# Side-chain changes in an antibody Fv modelled against a NifU domain protein

## The starting design

The starting design was an antibody Fv directed at a NifU C-terminal domain-containing protein of the NIF iron–sulfur cluster assembly system, from Thermoplasmata.

Target: MIKRIVEEFNKYRSPEAVTKLVSFDGNSIVVEFMGCFCHTCGVYDYVDDFRIMLEDAGIKTVVEKIKEVDNGLSAVFVVK

Starting Fv: VH: QVQLVQSGAEVKETGESLNISCKVSGNDSGSLILSWVRQMPGNGLEWMGRIHPTTSYTNYRPSFQGHVTISADKSTSTAYLQWRSLKASDTAMYYCARRGREIPRARRGGGAFGIWGQGTMVTVSS VL: EIVMTQSPLTLPVTPGAPASISCRSSQSSVEFFDHAILDWYLQKPGQSPQLLIYLTSIRASGVPDRFSGSGSGTDFTLKISRVEAEDVGVYYCMQIPLYPDFGQGTRLEIK

This is the structural model for those sequences.
């Protein structure tokens, strides 16, 4: 399910933003967002877009943490 | 069905502080990002900035950076636009706006303000 | 910041006639990767703005099909096939290169 959401996100937002599922332990979903989107004021729009896509698939989450990484950011979505 | 309900009109004097609000009523599982848009009398629309309420991350148009503060209270689903010291040039209509739910599947995110508040008129006299 | 230039600034139209509003961005096809991300908004007298068209050509929910959008690169057009009295107001285009930039507006009037 989450891997399919990653594929769907990347299909429509590449090359500006590309996501990778880092981990999922049943409660926390860790996703890396990478790409040239970090040069726009829309950085957090893509994180919010991913949260909405999870919710459309029946996975209600909150964005708990966002951390800068080398070429993008890492976001933690906690299942509610 | 989401509505953005703004606080009432304000009549103020220069140098006074002001806080106007935009409450999100309802839930469509859509975007949480909320923008503020200024319309000076007889003029067009100017995007001022926005907030992601969960992270409190804000972006400002440079001309507004340092002149206003955008904040949010996620427990009440309310965003705020705040001035520490009003100027006569702050006289304007202020709208809050949010992206429509279906836009996340567009090729590019952002934009497409499908949901608008009713507006808050702010009048500042010297 | 991109300057969005609309033309004409005032558009008097006979009821039932077609109307066309132009929007041109100051920045050509730079860095927006074949992006036709342009919105059109209508602000009717005394009302909040409302979204008409997004992604250049997609009508927002409830918008009549007499409204259509087209364009690419720096040049975009909003067309109304048959203007009705309820179409009176100010039309704005908008793009988001770094942050939202609105055009200066086109006031549509019935003559």

All structures, and all verdicts on whether a change helped or hurt binding, were computed rather than measured. H: and L: mark the heavy and light chains, each numbered sequentially, and unprefixed residues belong to the target.

The Fv sat on an acidic, largely helical surface through its heavy-chain loops. CDR-H1 hydrogen-bonded to Asp48, Arg51 and Glu55. CDR-H2 covered Cys41, Tyr44, Val63 and Ile66 and made polar contacts with Asp45 and Asp48. Arginines in CDR-H3 formed salt bridges with Glu8, Glu16, Asp49 and Asp56. Each mutant was built on, and compared with, the best design so far, termed the parent.

## H:Ile33Ala and H:Pro104Tyr

H:Ile33 in CDR-H1 lay against Asp45 and Asp48, while H:Pro104 in CDR-H3 made a backbone hydrogen bond to Arg13. Predicted affinity rose, and the mutant became the parent.

H:Tyr104 kept the backbone bond, packed against Asp49, Ile52 and Met53, and hydrogen-bonded to Asp56. H:Ala33 only grazed Asp45. Nearby, H:Arg101 gained contacts with Ile52 and Glu55, while CDR-H1 lost hydrogen bonds to Asp48. Either the added aromatic surface or the removal of a hydrophobic group from between two carboxylates could have helped.

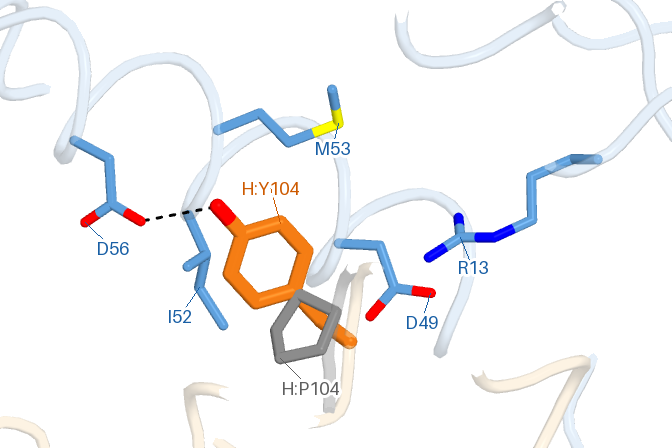
H:Pro104Tyr with Arg13, Asp49, Ile52, Met53 and Asp56, showing the old side chain in gray, the new one in orange and target residues in blue. Throughout, dashed lines are the polar contacts of just the one model drawn; the text counts only contacts that most of the models share.

## L:Asp34Asn

L:Asp34 in CDR-L1 had no stable contact with the target. Swapping in asparagine was predicted to leave an equally good binder, so the parent was kept.

The amide hydrogen-bonded to the Ser14 backbone, and H:Arg105 gained contacts with Glu8 and Tyr12. These peripheral additions apparently counted for little.

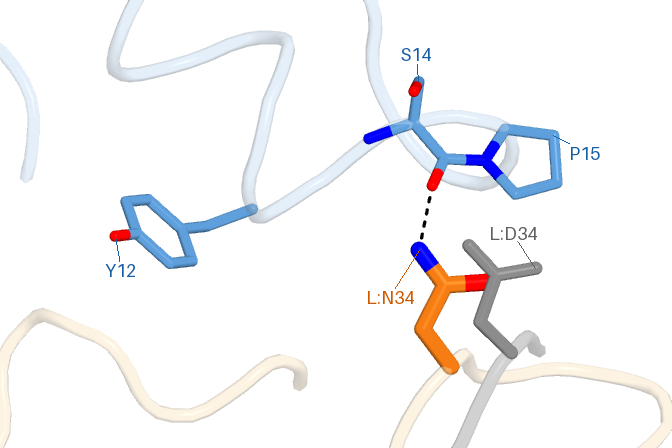
L:Asp34Asn beside Tyr12, Ser14 and Pro15.

## H:Thr54Tyr, H:Tyr104Phe and H:Arg105Glu

In this parent, H:Thr54 made no lasting contact, H:Tyr104 touched Arg13, Asp49, Ile52, Met53 and Asp56, and H:Arg105 formed a salt bridge with Asp56. The computed assessment was a steep decline, and the mutant was discarded.

It could not be placed reliably on the target. Losing the tyrosine hydroxyl and reversing the neighbouring charge plausibly turned attraction to Asp56 into repulsion, although the added bulk at H:54 may also have contributed.

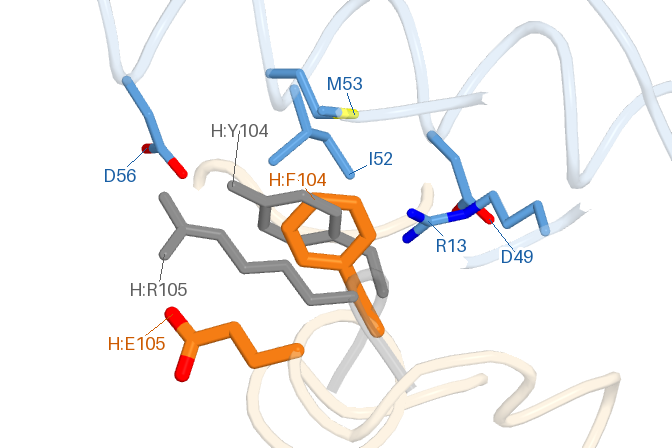
H:Tyr104Phe and H:Arg105Glu with Arg13, Asp49, Ile52, Met53 and Asp56.

## H:His52Arg and L:Leu98Gln

H:His52 in CDR-H2 packed against Tyr44 and Asp48 and hydrogen-bonded to the latter, while L:Leu98 in CDR-L3 brushed His39, Thr40 and Cys41. In the model, this mutant seemed to bind far less strongly than the parent, and it was dropped.

No dependable binding mode emerged. Arginine complemented Asp48 in charge but may have been too long for the space, though the light-chain change could not be excluded as a cause.

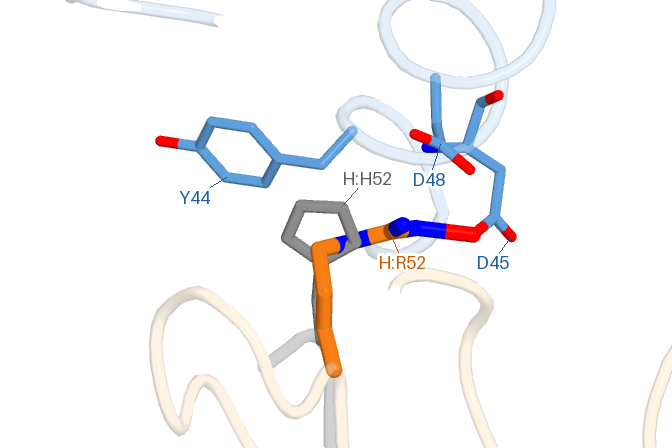
H:His52Arg near Tyr44, Asp45 and Asp48.

## L:Phe33Leu and L:Pro97Gln

L:Phe33 had no persistent target contact, and L:Pro97 just reached Thr40. Under these changes, predicted affinity held steady, and the parent stayed.

L:Leu33 lightly touched Pro15 and Glu16, and L:Gln97 remained at the edge of Thr40. Such marginal contacts probably left little to gain or lose.

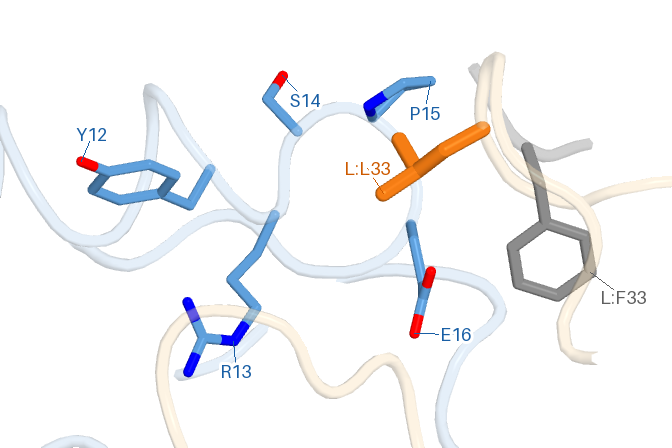
L:Phe33Leu beside the target stretch from Tyr12 to Glu16.

## H:Arg50Lys, H:Thr55Tyr and H:Gly110Ala

H:Arg50 packed against Cys41, hydrogen-bonded to its backbone and formed a salt bridge with Asp45. H:Thr55 rested on Tyr44, and the H:Gly110 backbone bonded to Asp45. With the three changes in place, predicted binding was stronger, and this mutant became the parent.

H:Lys50 preserved the arginine's contacts, whereas H:Ala110 lost the bond to Asp45. H:Tyr55 spread over Tyr44, Val47, Asp48, Val63 and Ile66 and hydrogen-bonded to Asp48, as H:Ser31 now did again. A ring with a polar tip suited this hydrophobic patch bordered by a carboxylate. That was the likeliest source of the gain, although the change was not tested alone.

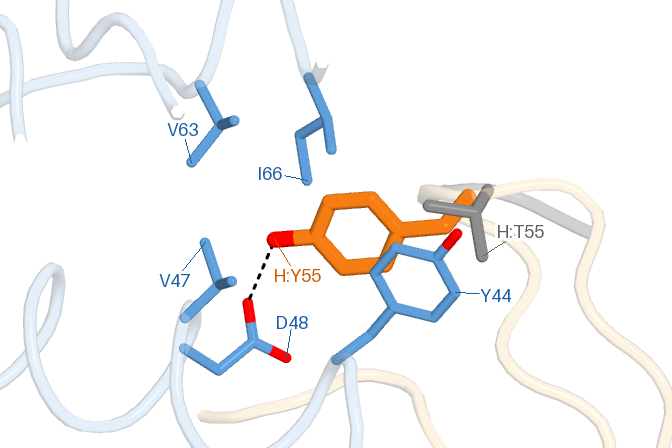
H:Thr55Tyr with Tyr44, Val47, Asp48, Val63 and Ile66.

## H:His52Ile and H:Tyr57Phe

H:His52 lay against Tyr44 and hydrogen-bonded to Asp48, and H:Tyr57 covered Cys41, Val43 and Tyr44. Predicted affinity fell sharply, and the mutant was rejected.

H:Phe57 retained the tyrosine's packing. H:Ile52 still touched Tyr44 but could not hydrogen-bond to Asp48, and CDR-H1 lost bonds to Asp48 and Arg51. This suggested that Asp48 needed its polar partners, though the missing hydroxyl at H:57 may also have mattered.

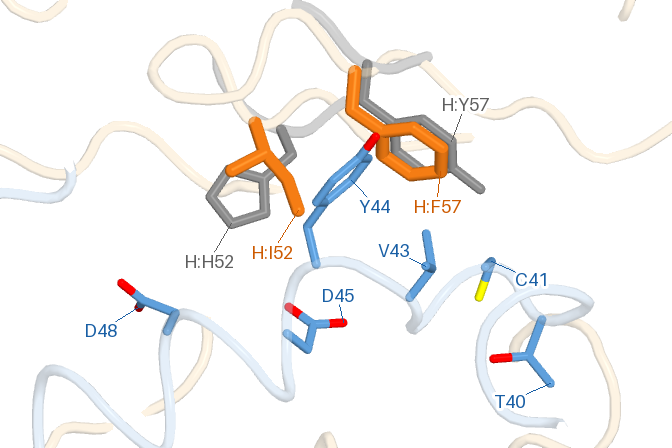
H:His52Ile and H:Tyr57Phe with Cys41, Val43, Tyr44, Asp45 and Asp48.

## H:Arg108Met

H:Arg108 in CDR-H3 had paired with Glu16 at the start but had no steady partner in this parent. Swapping in methionine was predicted to give a weaker binder, and the change was not kept.

Methionine found no partner either, so contacts did not explain the decline. A loss of longer-range attraction to the acidic surface was one possibility.

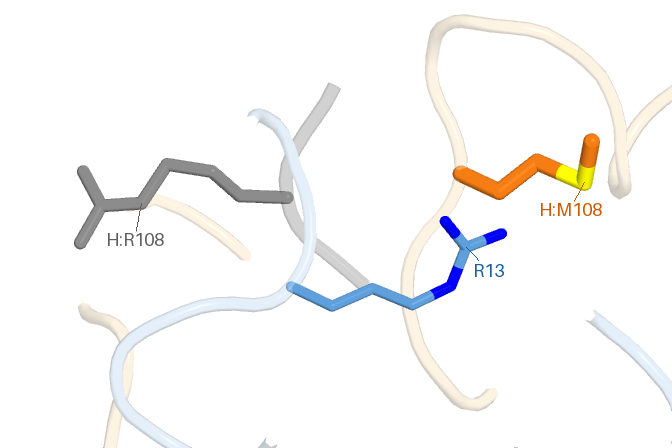
H:Arg108Met near Arg13, with the old binder laid onto the new pose.

## H:Ser31Ala

H:Ser31 in CDR-H1 sat against Asp48 and hydrogen-bonded to it. The computed assessment was a decline from the parent, so serine was retained.

Alanine scarcely touched Asp48, and the backbone bond from H:Gly30 to Arg51 also disappeared. The hydroxyl probably both satisfied the carboxylate and held the loop against the helix.

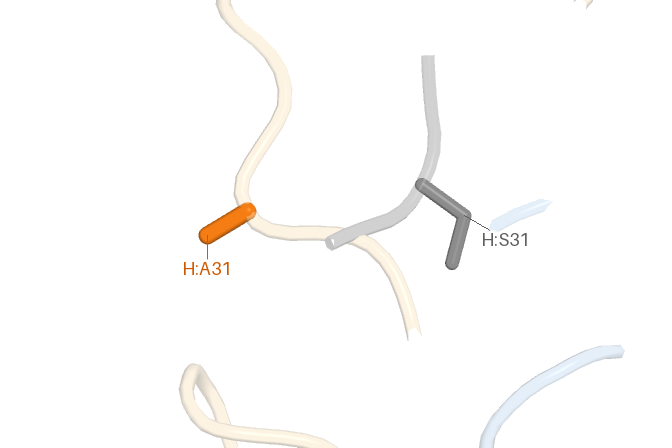
H:Ser31Ala, with the old binder laid onto the new pose and no target residue close enough to be drawn.

## H:Arg108Lys

H:Arg108, still without a stable contact, was changed to lysine. This mutant seemed in the model to bind about as strongly as the parent, which remained in place.

H:Lys108 made a backbone hydrogen bond to Tyr46, with no evident benefit. Since lysine was tolerated and methionine was unfavourable, positive charge probably mattered more here than a particular contact.

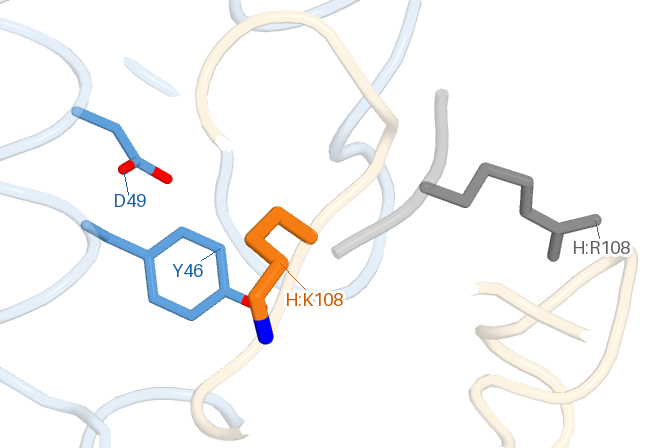
H:Arg108Lys near Tyr46 and Asp49, with the old binder laid onto the new pose.

## H:Gly30Tyr, H:Tyr55Arg and L:Pro100His

The H:Gly30 backbone bonded to Arg51, H:Tyr55 covered the patch from Tyr44 to Ile66, and L:Pro100 grazed Cys41. Under these changes, predicted affinity dropped steeply, and none was carried forward.

The complex could not be modelled with confidence. Arginine may have been a poor match for the hydrophobic patch, and replacing glycine or proline could have reshaped either loop.

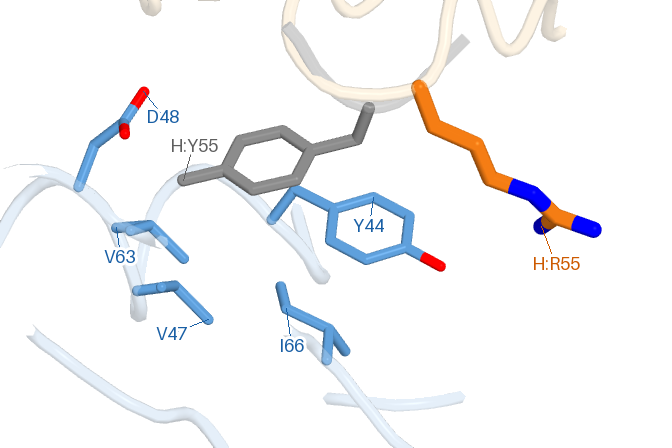
H:Tyr55Arg with Tyr44, Val47, Asp48, Val63 and Ile66, with the mutant laid onto the parent's pose.

## H:Tyr55Thr, H:Arg101Pro and H:Ile103Pro

H:Tyr55 occupied the same patch, H:Arg101 packed against Ile52 and formed salt bridges with Glu55 and Asp56, and H:Ile103 had no regular contact. With these changes in place, predicted binding was much weaker, and the parent was kept.

No convincing pose was found. Threonine at H:55 had been compatible with binding in earlier models, so its return alone seemed an insufficient explanation. The lost salt bridges and the constraint of two prolines in CDR-H3 probably contributed.

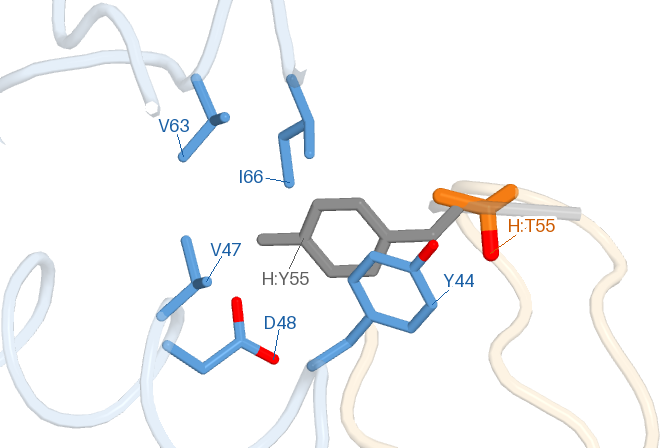
H:Tyr55Thr with Tyr44, Val47, Asp48, Val63 and Ile66, with the mutant laid onto the parent's pose.

## H:Lys50Arg and H:His52Arg

H:Lys50 engaged Cys41 and Asp45, and H:His52 engaged Tyr44 and Asp48. Predicted affinity showed a large fall, and the mutant was set aside.

Its position on the target was uncertain. Arginine had been accommodated at H:50 before, whereas both mutants containing H:Arg52 lacked a reliable pose. Crowding at H:52 was therefore the more likely cause, though it was not isolated.

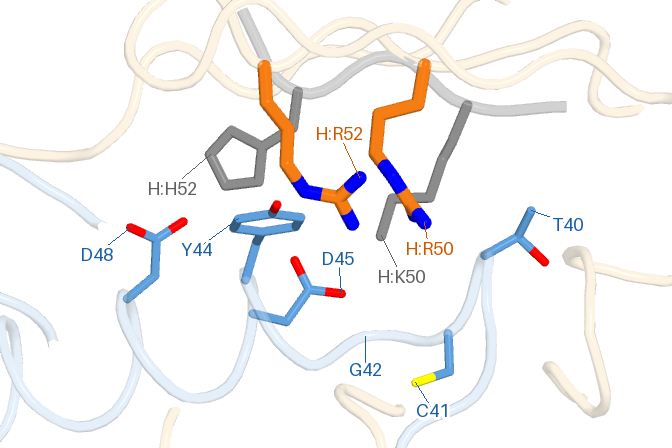
H:Lys50Arg and H:His52Arg with Cys41, Tyr44, Asp45 and Asp48.

## H:His52Asn

H:His52, which touched Tyr44 and hydrogen-bonded to Asp48, was changed on its own. Swapping in asparagine was predicted to give a stronger binder, and the mutant became the parent.

H:Asn52 kept the bond to Asp48 and gave up the Tyr44 packing, while L:Phe33 settled against Glu16 and Cys36. Together with the isoleucine and arginine mutants, this suggested that the position favoured a compact hydrogen-bond donor.

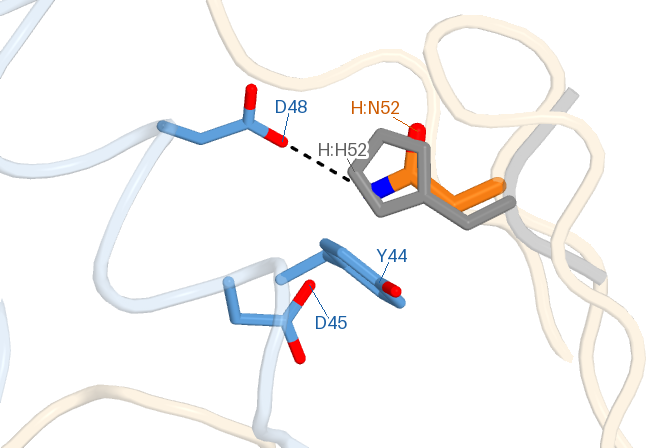
H:His52Asn near Tyr44, Asp45 and Asp48.

## H:Arg99Lys

H:Arg99 in CDR-H3 formed a salt bridge with Asp49 and hydrogen-bonded to the Asp45 backbone. The computed assessment was a decline, and arginine was retained.

Lysine kept the salt bridge but lost the backbone bond, and L:Phe33 lost contact with Cys36. Charge alone appeared insufficient, presumably because the branched guanidinium group could reach both partners at once.

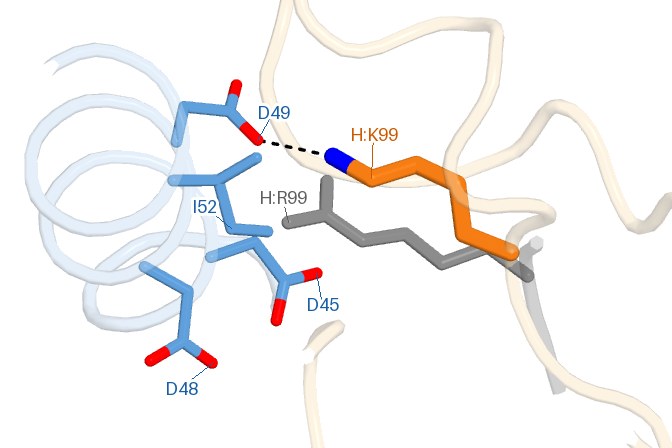
H:Arg99Lys with Asp45, Asp48, Asp49 and Ile52.

## H:Tyr57Ile and H:Arg101Tyr

H:Tyr57 lay across Cys41, Val43 and Tyr44, and H:Arg101 engaged Ile52, Glu55 and Asp56. In the model, the mutant seemed to bind far less strongly than the parent, and it was not adopted.

H:Ile57 reached only Tyr44, and H:Tyr101 made only a hydrogen bond to Asp56. Reduced packing and lost salt bridges could each have accounted for part of the fall.

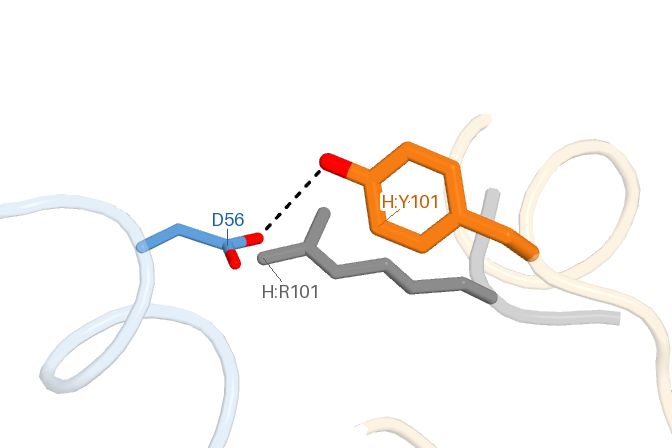
H:Arg101Tyr near Asp56, with the old binder laid onto the new pose.

## The best design

The best design carried H:Ile33Ala, H:Arg50Lys, H:His52Asn, H:Thr55Tyr, H:Pro104Tyr and H:Gly110Ala, with an unchanged light chain. It was predicted to bind far better than the starting Fv, through a confidently modelled interface.

Sequence: VH: QVQLVQSGAEVKETGESLNISCKVSGNDSGSLALSWVRQMPGNGLEWMGKINPTYSYTNYRPSFQGHVTISADKSTSTAYLQWRSLKASDTAMYYCARRGREIYRARRGAGAFGIWGQGTMVTVSS VL: EIVMTQSPLTLPVTPGAPASISCRSSQSSVEFFDHAILDWYLQKPGQSPQLLIYLTSIRASGVPDRFSGSGSGTDFTLKISRVEAEDVGVYYCMQIPLYPDFGQGTRLEIK

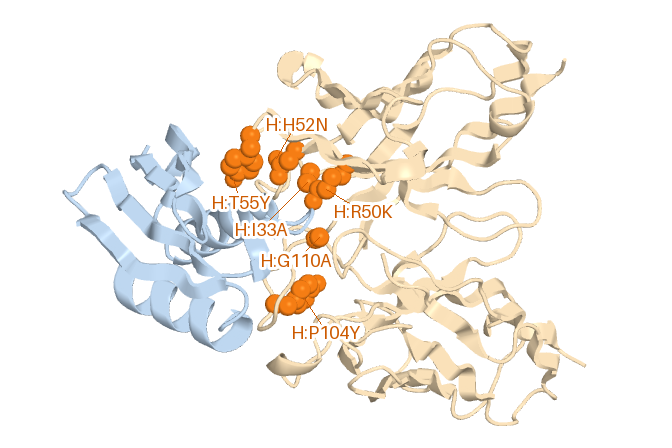
The final complex, with the target in pale blue, the binder in pale orange and side chains that differ from the start as orange spheres.

## What the predictions favoured

The interface centred on the target stretch from Cys41 to Asp56. Around Asp48, the predictions favoured uncharged hydrogen-bond donors: serine at H:31, asparagine at H:52 and tyrosine at H:55. Aromatic rings at H:55 and H:57 covered the hydrophobic surface formed by Cys41, Val43, Tyr44, Val47, Val63 and Ile66. H:Tyr104 arrived with an improvement but was not among the final contacts, leaving its role uncertain.

The other carboxylates favoured basic partners: lysine or arginine at H:50 for Asp45, arginine rather than lysine at H:99 for Asp49, and arginine at H:101 for Glu55 and Asp56. Positive charge at H:108 was preferred even without a steady contact.

The predictions argued against removing donors around Asp48 or positive charge from CDR-H3. Arginine or isoleucine at H:52 and new prolines in CDR-H3 also fared badly, though each was tested only alongside other changes.